# Shaping a minibinder against a VapC toxin

The target is a VapC family toxin from a type II toxin-antitoxin system of Treponema primitia.

Target sequence: MDALLDASAIMAIILNEPNRDIVVKLTKGATLLSPEMISFEIGNALISLFKRHKLNETEVLKAYENFTKIPIRTLNPDMGKALKISCNYTIYAYDAYYLETAYRLKLPLITFDKNMAAVGKKMKITILNGEKNEGV

The starting binder has 80 residues: MREVTIEEALELADEMSDPELARYLVERLEEYDREFPEFRDQAFLSWAFIFLIAGGSPSLLEDFDEEYERVRRRYEERRR

The predicted pose of the binder on its target:
């Protein structure tokens, strides 16, 4: 089974966040996919934590090293379709890149970003976050 | 994307802070390396990396064991 992961899912793994066990369970037996800009997002997220004194330099570099060990296949979003999604749902382009790729390729999306998940549900994308789907 | 190796998985297991969990995982990975010399299941090794990077949570040991048994069954099926 193929699944698309966003930065929030990957950060949970590499920083041992409370949601890490959810991601590990959801990825069992899956081929992992992300849009190709994922490495830039992880780098930015790690430096944001450094600037807020949540991580030191050694911890940043170790977390990024662990990210590079996760076997993720990268994909390119369709930029025109992604920007149309951004306009239609009034969301940032970086969220739309994930939503476009998941929609076009019919992939479940593993994310803890509530805004991305809410728009994804409106688009009929399968959102995986460990919660039961009660409001279908 | 690079392929993961059994040697990298063993290094992650040896770095774990829980000595009983580390011993168990090292034994399983060494058994994997010994028992399946001509068979490398990249889906198993990839998932084992995610499991180990996330800290090898004891609550997920059953999931680890299930994946190990899945690989063993596939190997046995290929041998008849």
């Amino acid at each position: 089974m193929d699944a698309l992961l966003d930065a929030s899912a990957i950060m949970a793994i590499i920083l041992n966040e409370p949601n890490r066990d959810i991601v590990v369970k959801l990825t069992k037996g899956a081929t992992l996919l992300s849009p190709e800009m994922i490495s830039f997002e992880i780098g930015n997220a790690l430096i944001s934590l450094f600037k807020r004194h949540k991580l030191n330099e050694t911890e940043v570099l170790k977390a990024y090293e662990n990210f590079t060990k996760i076997p993720i296949r990268t994909l390119n979003p369709d930029m025109g379709k992604a920007l149309k999604i951004s306009c239609n749902y009034t969301i940032y382009a970086y969220d739309a890149y994930y939503l476009e790729t998941a929609y076009r390729l019919k992939l479940p999306l593993i994310t803890f970003d509530k805004n991305m998940a809410a728009v994804g549900k409106k688009m009929k994308i399968t959102i995986l976050n460990g919660e039961k789907n009660e409001g279908v | 994307m690079r392929e993961v190796t059994i040697e990298e998985a063993l290094e992650l297991a040896d770095e774990m802070s829980d000595p009983e969990l580390a011993r168990y995982l090292v034994e399983r990975l060494e058994e994997y390396d010994r028992e399946f010399p001509e068979f490398r299941d990249q889906a198993f090794l990839s998932w084992a990396f995610i499991f180990l990077i996330a800290g090898g949570s004891p609550s997920l040991l059953e999931d680890f064991d299930e994946e190990y048994e899945r690989v063993r069954r596939r190997y046995e099926e290929r041998r008849r």

The target site combines hydrophobic I13, V24, L32, I70 and P71 with charged R20, D21, K25, K28, K62 and K69. All structures and outcomes here are computed predictions, with nothing measured. Each variant mutates the current lead, initially the starting binder, and is compared with it.

## Helix 3 and the surrounding scaffold

The first variant combines W47->H and I50->L in helix 3 with D63->E and E67->Y in helix 4. W47 lies against target V24, T27 and K28 and hydrogen-bonds to the V24 backbone, while I50 meets target I13, V24, L32 and I70. D63 forms salt bridges with target K25 and K28, and E67 touches K28. It ranks far worse, with no reliable predicted pose. Losing the broad tryptophan ring may matter, but no mutation is isolated.

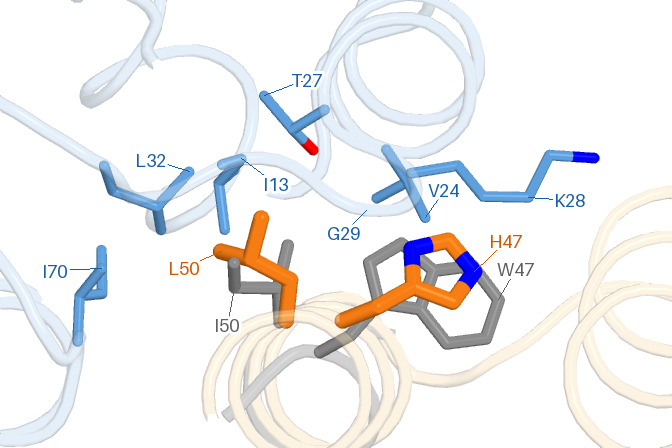
I50->L and W47->H near target I13, V24, T27 and L32, with old side chains gray, new ones orange and target residues blue. In every panel, a dashed line is a polar contact in that particular model; the discussion ignores those that don't recur across predictions.

E30->R reverses a charge in helix 2, at a position without lasting target contact. This ranks better and becomes the current lead. R30 also stays off the target, but binder I53 and A54 gain backbone hydrogen bonds to target N16, and A54 reaches target I13. The effect is probably indirect.

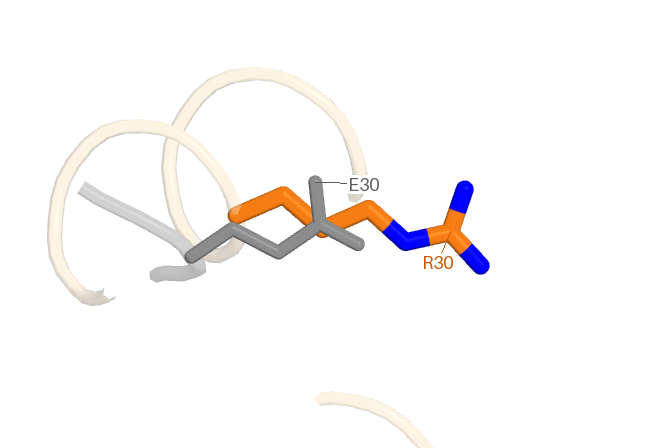
E30->R, with no target residue near enough to draw.

R40->E reverses a charge in the loop before helix 3, also away from the target. The variant ranks worse. E40 finds no steady partner, so contacts leave the drop unexplained.

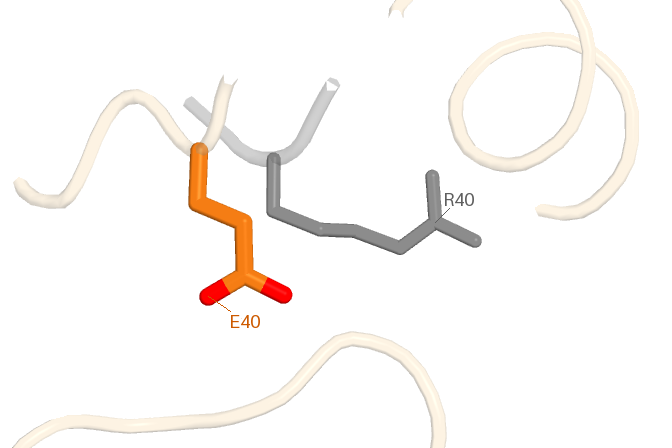
R40->E, with no target residue close by.

Next come L21->V and R28->K in helix 2, E38->G in the following loop and A43->Q in helix 3, none replacing a stable contact. Together they rank better and are carried forward. Q43 grazes target G29, while binder D63 rests against target K28 but loses its salt bridge to K25. These small shifts do not reveal which mutation helps.

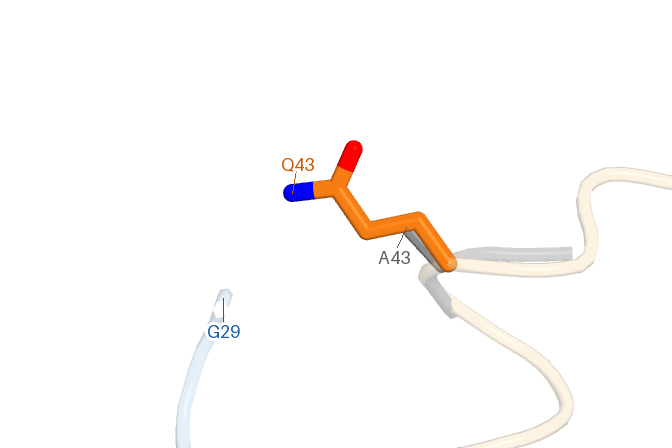
A43->Q beside target G29.

## The central patch and its rim

M1->G, Q43->L, I53->P and L60->Y come together. M1 touches target P71 and Q43 skims target G29. I53 sits against target I13, N66 and K69, and L60, in helix 4, against target D21, V24 and K25. The result ranks far worse and yields no trustworthy pose. Proline lacks a backbone NH and may distort helix 3, though the other mutations could contribute.

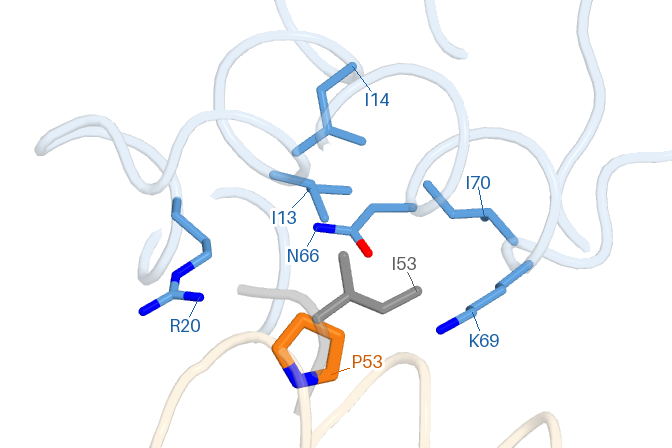
I53->P among target I13, I14, N66 and K69.

Another variant makes M1->F, F51->K, A54->V and E67->S. M1 contacts target P71, F51 covers target V24, and E67 brushes target K28. A54 nestles against target I13 and R20, with a backbone hydrogen bond to R20. The ranking is far worse, and the binder cannot be placed with confidence. Lysine may suit hydrophobic V24 poorly, and valine may crowd alanine's space.

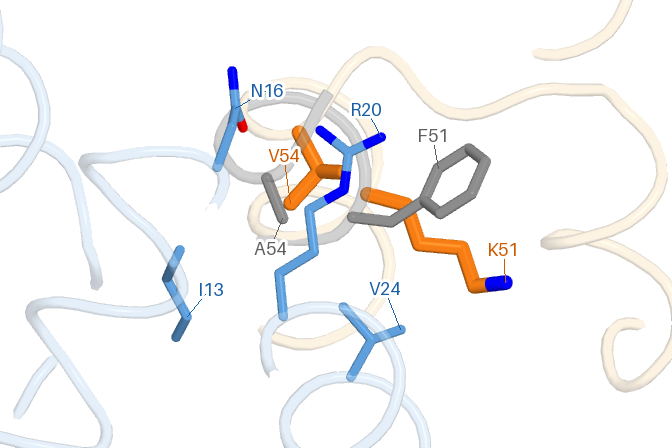
A54->V and F51->K near target I13, R20 and V24.

A54->S changes that same neighbor of target I13 and R20, alongside S17->G and G38->E in loops and R74->E in helix 4, all away from the interface. This set ranks worse. S54 keeps the R20 contacts but loses I13, although binder S46 and I50 pick up target P71 and I70, respectively. A hydroxyl may fit this partly hydrophobic spot less well than a methyl alone, but the distant mutations could also be responsible.

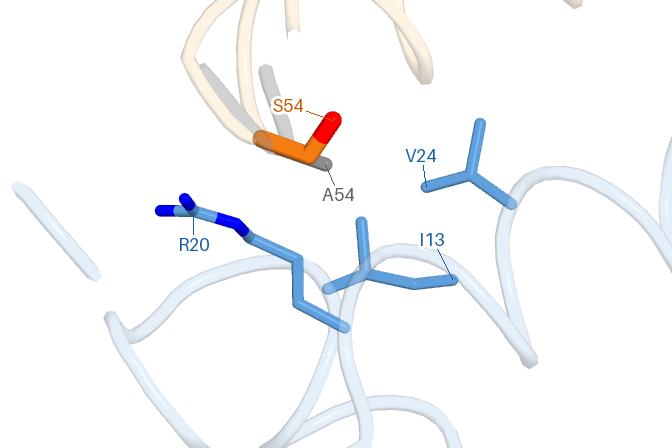
A54->S with target I13, R20 and V24.

R2->K, I53->L, S57->R and L60->W all alter contacting residues. R2 touches target K69 and hydrogen-bonds to its backbone, and loop residue S57 hydrogen-bonds to target D21. I53 meets target I13, N66 and K69, and L60 meets target D21, V24 and K25. They rank far worse, leaving the pose uncertain. The larger side chains at 57 and 60 might not fit around D21, and leucine branches differently from isoleucine.

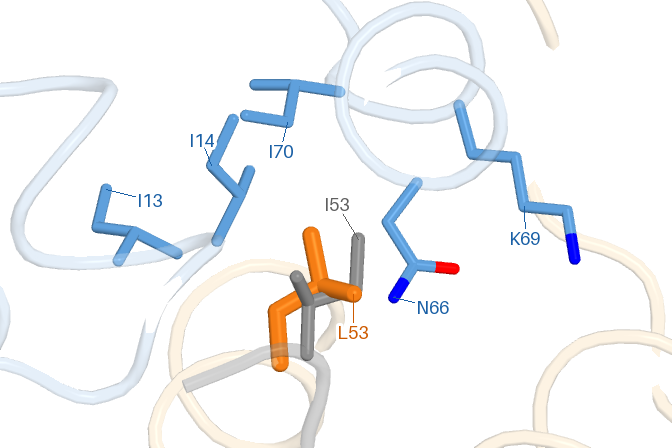
I53->L near target I13, I14, N66 and K69.

F49->A and I50->L in helix 3 accompany E62->P and Y68->L in helix 4. F49 leans on target K69 and I50 on target I13 and L32, while the other two have no regular partner. The combination ranks better and takes over as the current lead. L50 now reaches target I13, T27, L32 and I70. A49 lightly touches target P71, binder S46 gains contact with P71, and binder R2 stops packing against target K69. Leucine may fill this hydrophobic patch more fully, though credit belongs to the whole set. Its presence in the first variant shows why a group's result cannot judge each member.

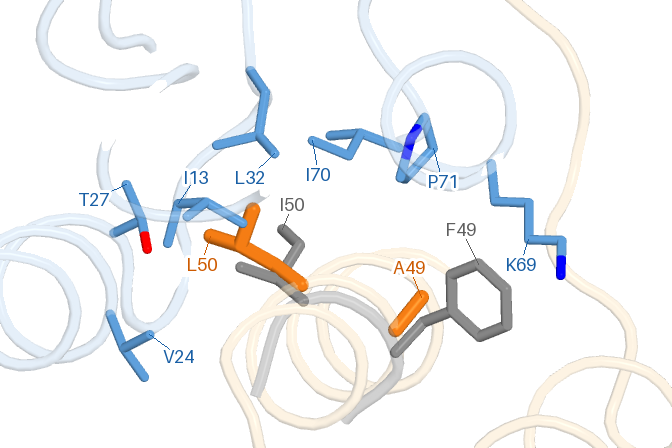
I50->L and F49->A near target I13, T27, L32, K69, I70 and P71.

## Helix 4 and the lysine-rich edge

R78->A trims a residue near the end of helix 4 that has no steady target contact. The ranking is essentially unchanged, and the current lead stays. A78 is equally uninvolved, suggesting that this side chain matters little.

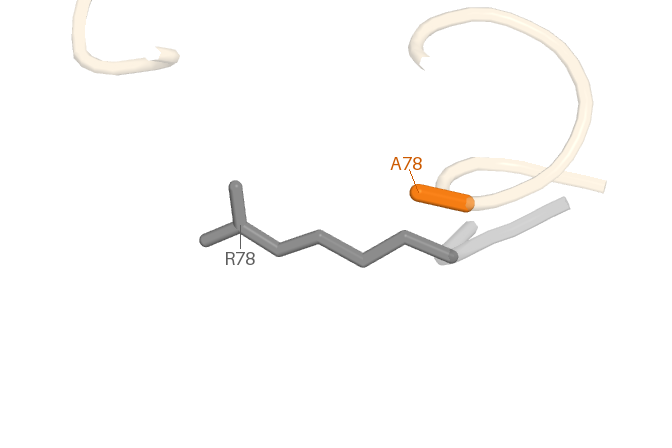
R78->A, with no target residue within drawing range.

E15->S, G38->E, S46->A and D63->E follow. E15, in helix 1, grazes target K62 and K69, and G38 is off the interface. S46 touches target P71, and D63 both rests on target K28 and forms a salt bridge with it. This variant ranks worse. S15 loses its contacts, A46 retains P71, and E63 keeps only the salt bridge, while binder R2 regains packing with target K69. Looser contact with the lysines may contribute. G38->E also recurs in a worse variant, but is never tested alone.

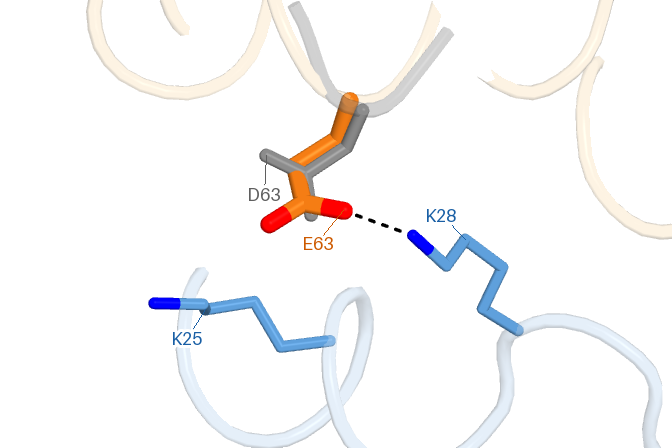
D63->E beside target K25 and K28.

M1->L, L50->I, I53->Q and E66->D are then combined. M1 touches target R73, L50 meets target I13, T27, L32 and I70, and E66 pairs with target K28. I53 contacts target I13, N66, K69 and I70, and its backbone hydrogen-bonds to N16. The variant ranks far worse, without a dependable pose. Polar glutamine against target isoleucines is one plausible cause, and the shorter aspartate may reach K28 less easily.

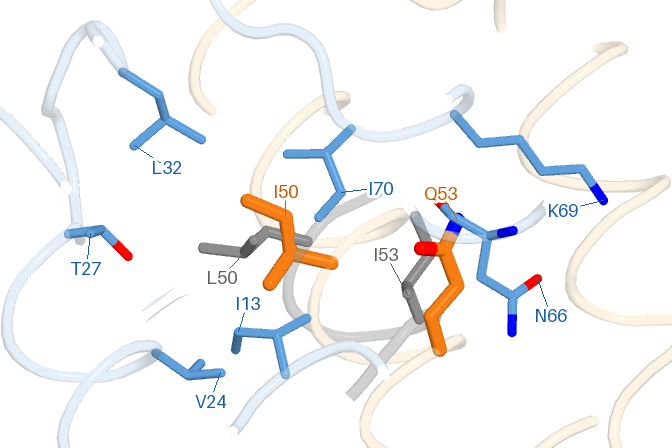
I53->Q and L50->I overlaid on the current lead's pose, near target I13, L32, N66 and I70.

A54->T joins L60->E, D63->E and E66->R. A54 touches target I13 and R20, with backbone hydrogen bonds to N16 and R20. L60 lies on target D21, V24 and K25, while D63 and E66 form salt bridges with target K28. These rank far worse, and no convincing pose emerges. Repulsion may contribute, since E60 would face acidic D21 and R66 basic K28.

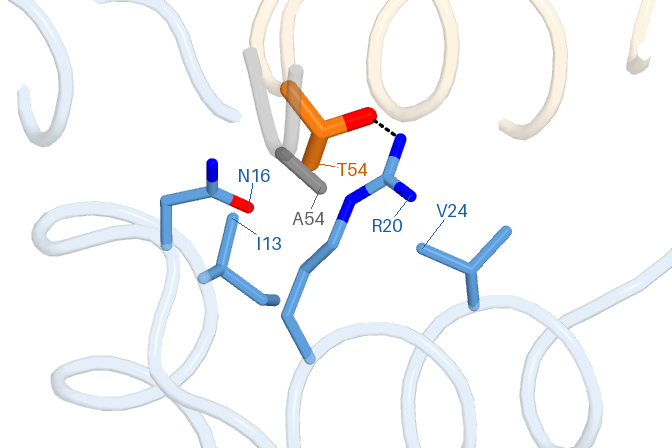
A54->T near target I13, N16, R20 and V24.

## Around target V24, K69 and D21

W47->M, I53->V, S57->H and L60->V span the interface. W47 covers target V24, T27 and K28, and I53 meets target I13, N66, K69 and I70. S57 hydrogen-bonds to target D21, beside L60 on D21, V24 and K25. The variant ranks far worse and lacks a credible pose. Smaller side chains may leave gaps, and methionine cannot supply tryptophan's hydrogen bond to the V24 backbone.

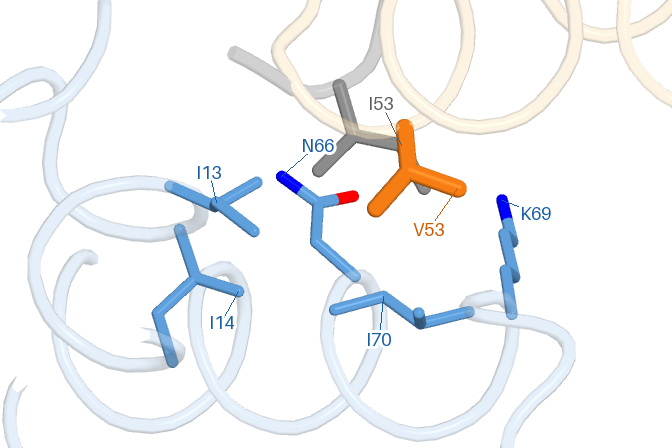
I53->V among target I13, I14, N66 and I70.

L12->A shortens a helix 1 residue that only skims target K69. On its own, it ranks far worse. A12 has no stable target contact, and binder I53 loses its backbone hydrogen bond to target N16, although binder D63 recovers the salt bridge to target K25. Such a large drop suggests that L12 supports the binder's own fold.

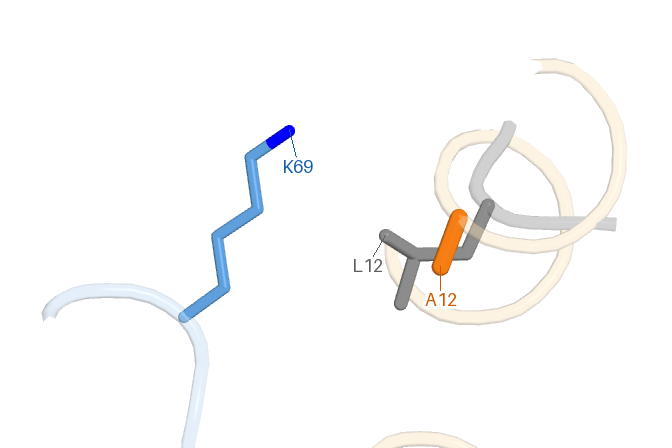
L12->A near target K69.

D33->Q changes a noncontacting residue in helix 2, and S59->E changes a helix 4 residue that lightly touches target D21. The pair ranks better and becomes the current lead. Q33 stays off the target, while E59 puts a negative charge near acidic D21. That would normally be unfavorable, so the contacts do not explain the gain.

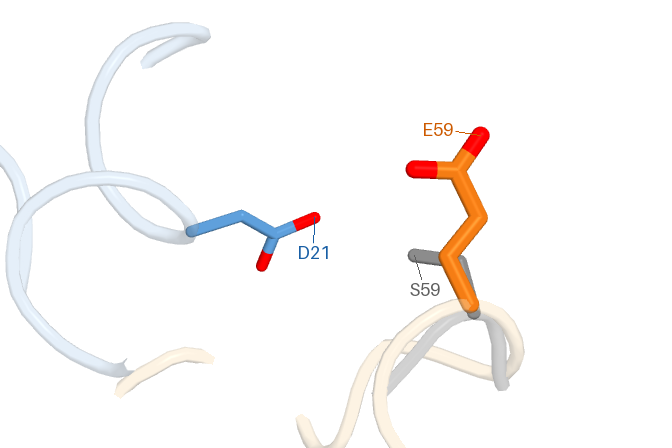
S59->E beside target D21.

## What the target wants

This last lead is the best design overall. It ranks far better than the start and has a confidently predicted interface.

Final sequence: MREVTIEEALELADEMSDPEVARYLVEKLREYQREFPGFRDQQFLSWAALFLIAGGSPELLPDFDEELERVRRRYEERRR

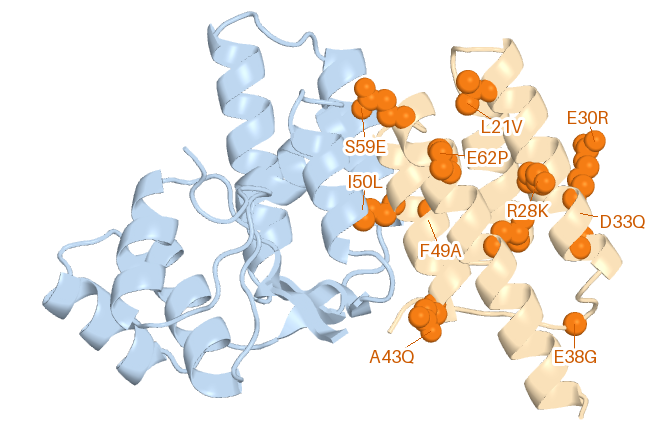
The final complex, with the target pale blue, the binder pale orange and side chains that differ from the start as orange spheres.

The predictions favor a hydrophobic face on binder helix 3: W47 and F51 over target V24, L50 against target I13, L32 and I70, I53 beside target I13 and I70, and a small A54 next to target N16 and R20. Binder L60 extends that face over V24. At the rim, they favor binder S57 hydrogen-bonding to target D21, acidic D63 and E66 facing target K28, E15 facing target K62, and R2 reaching the backbone of target K69.

Every variant that changes binder W47, I53, A54 or L60 ranks lower, though always with other mutations present. The predictions therefore caution against resizing these side chains, making them polar, putting proline within helix 3 or aiming positive charge at the target's lysines. They also favor keeping binder L12 and R40, where single mutations lower the ranking despite little or no target contact.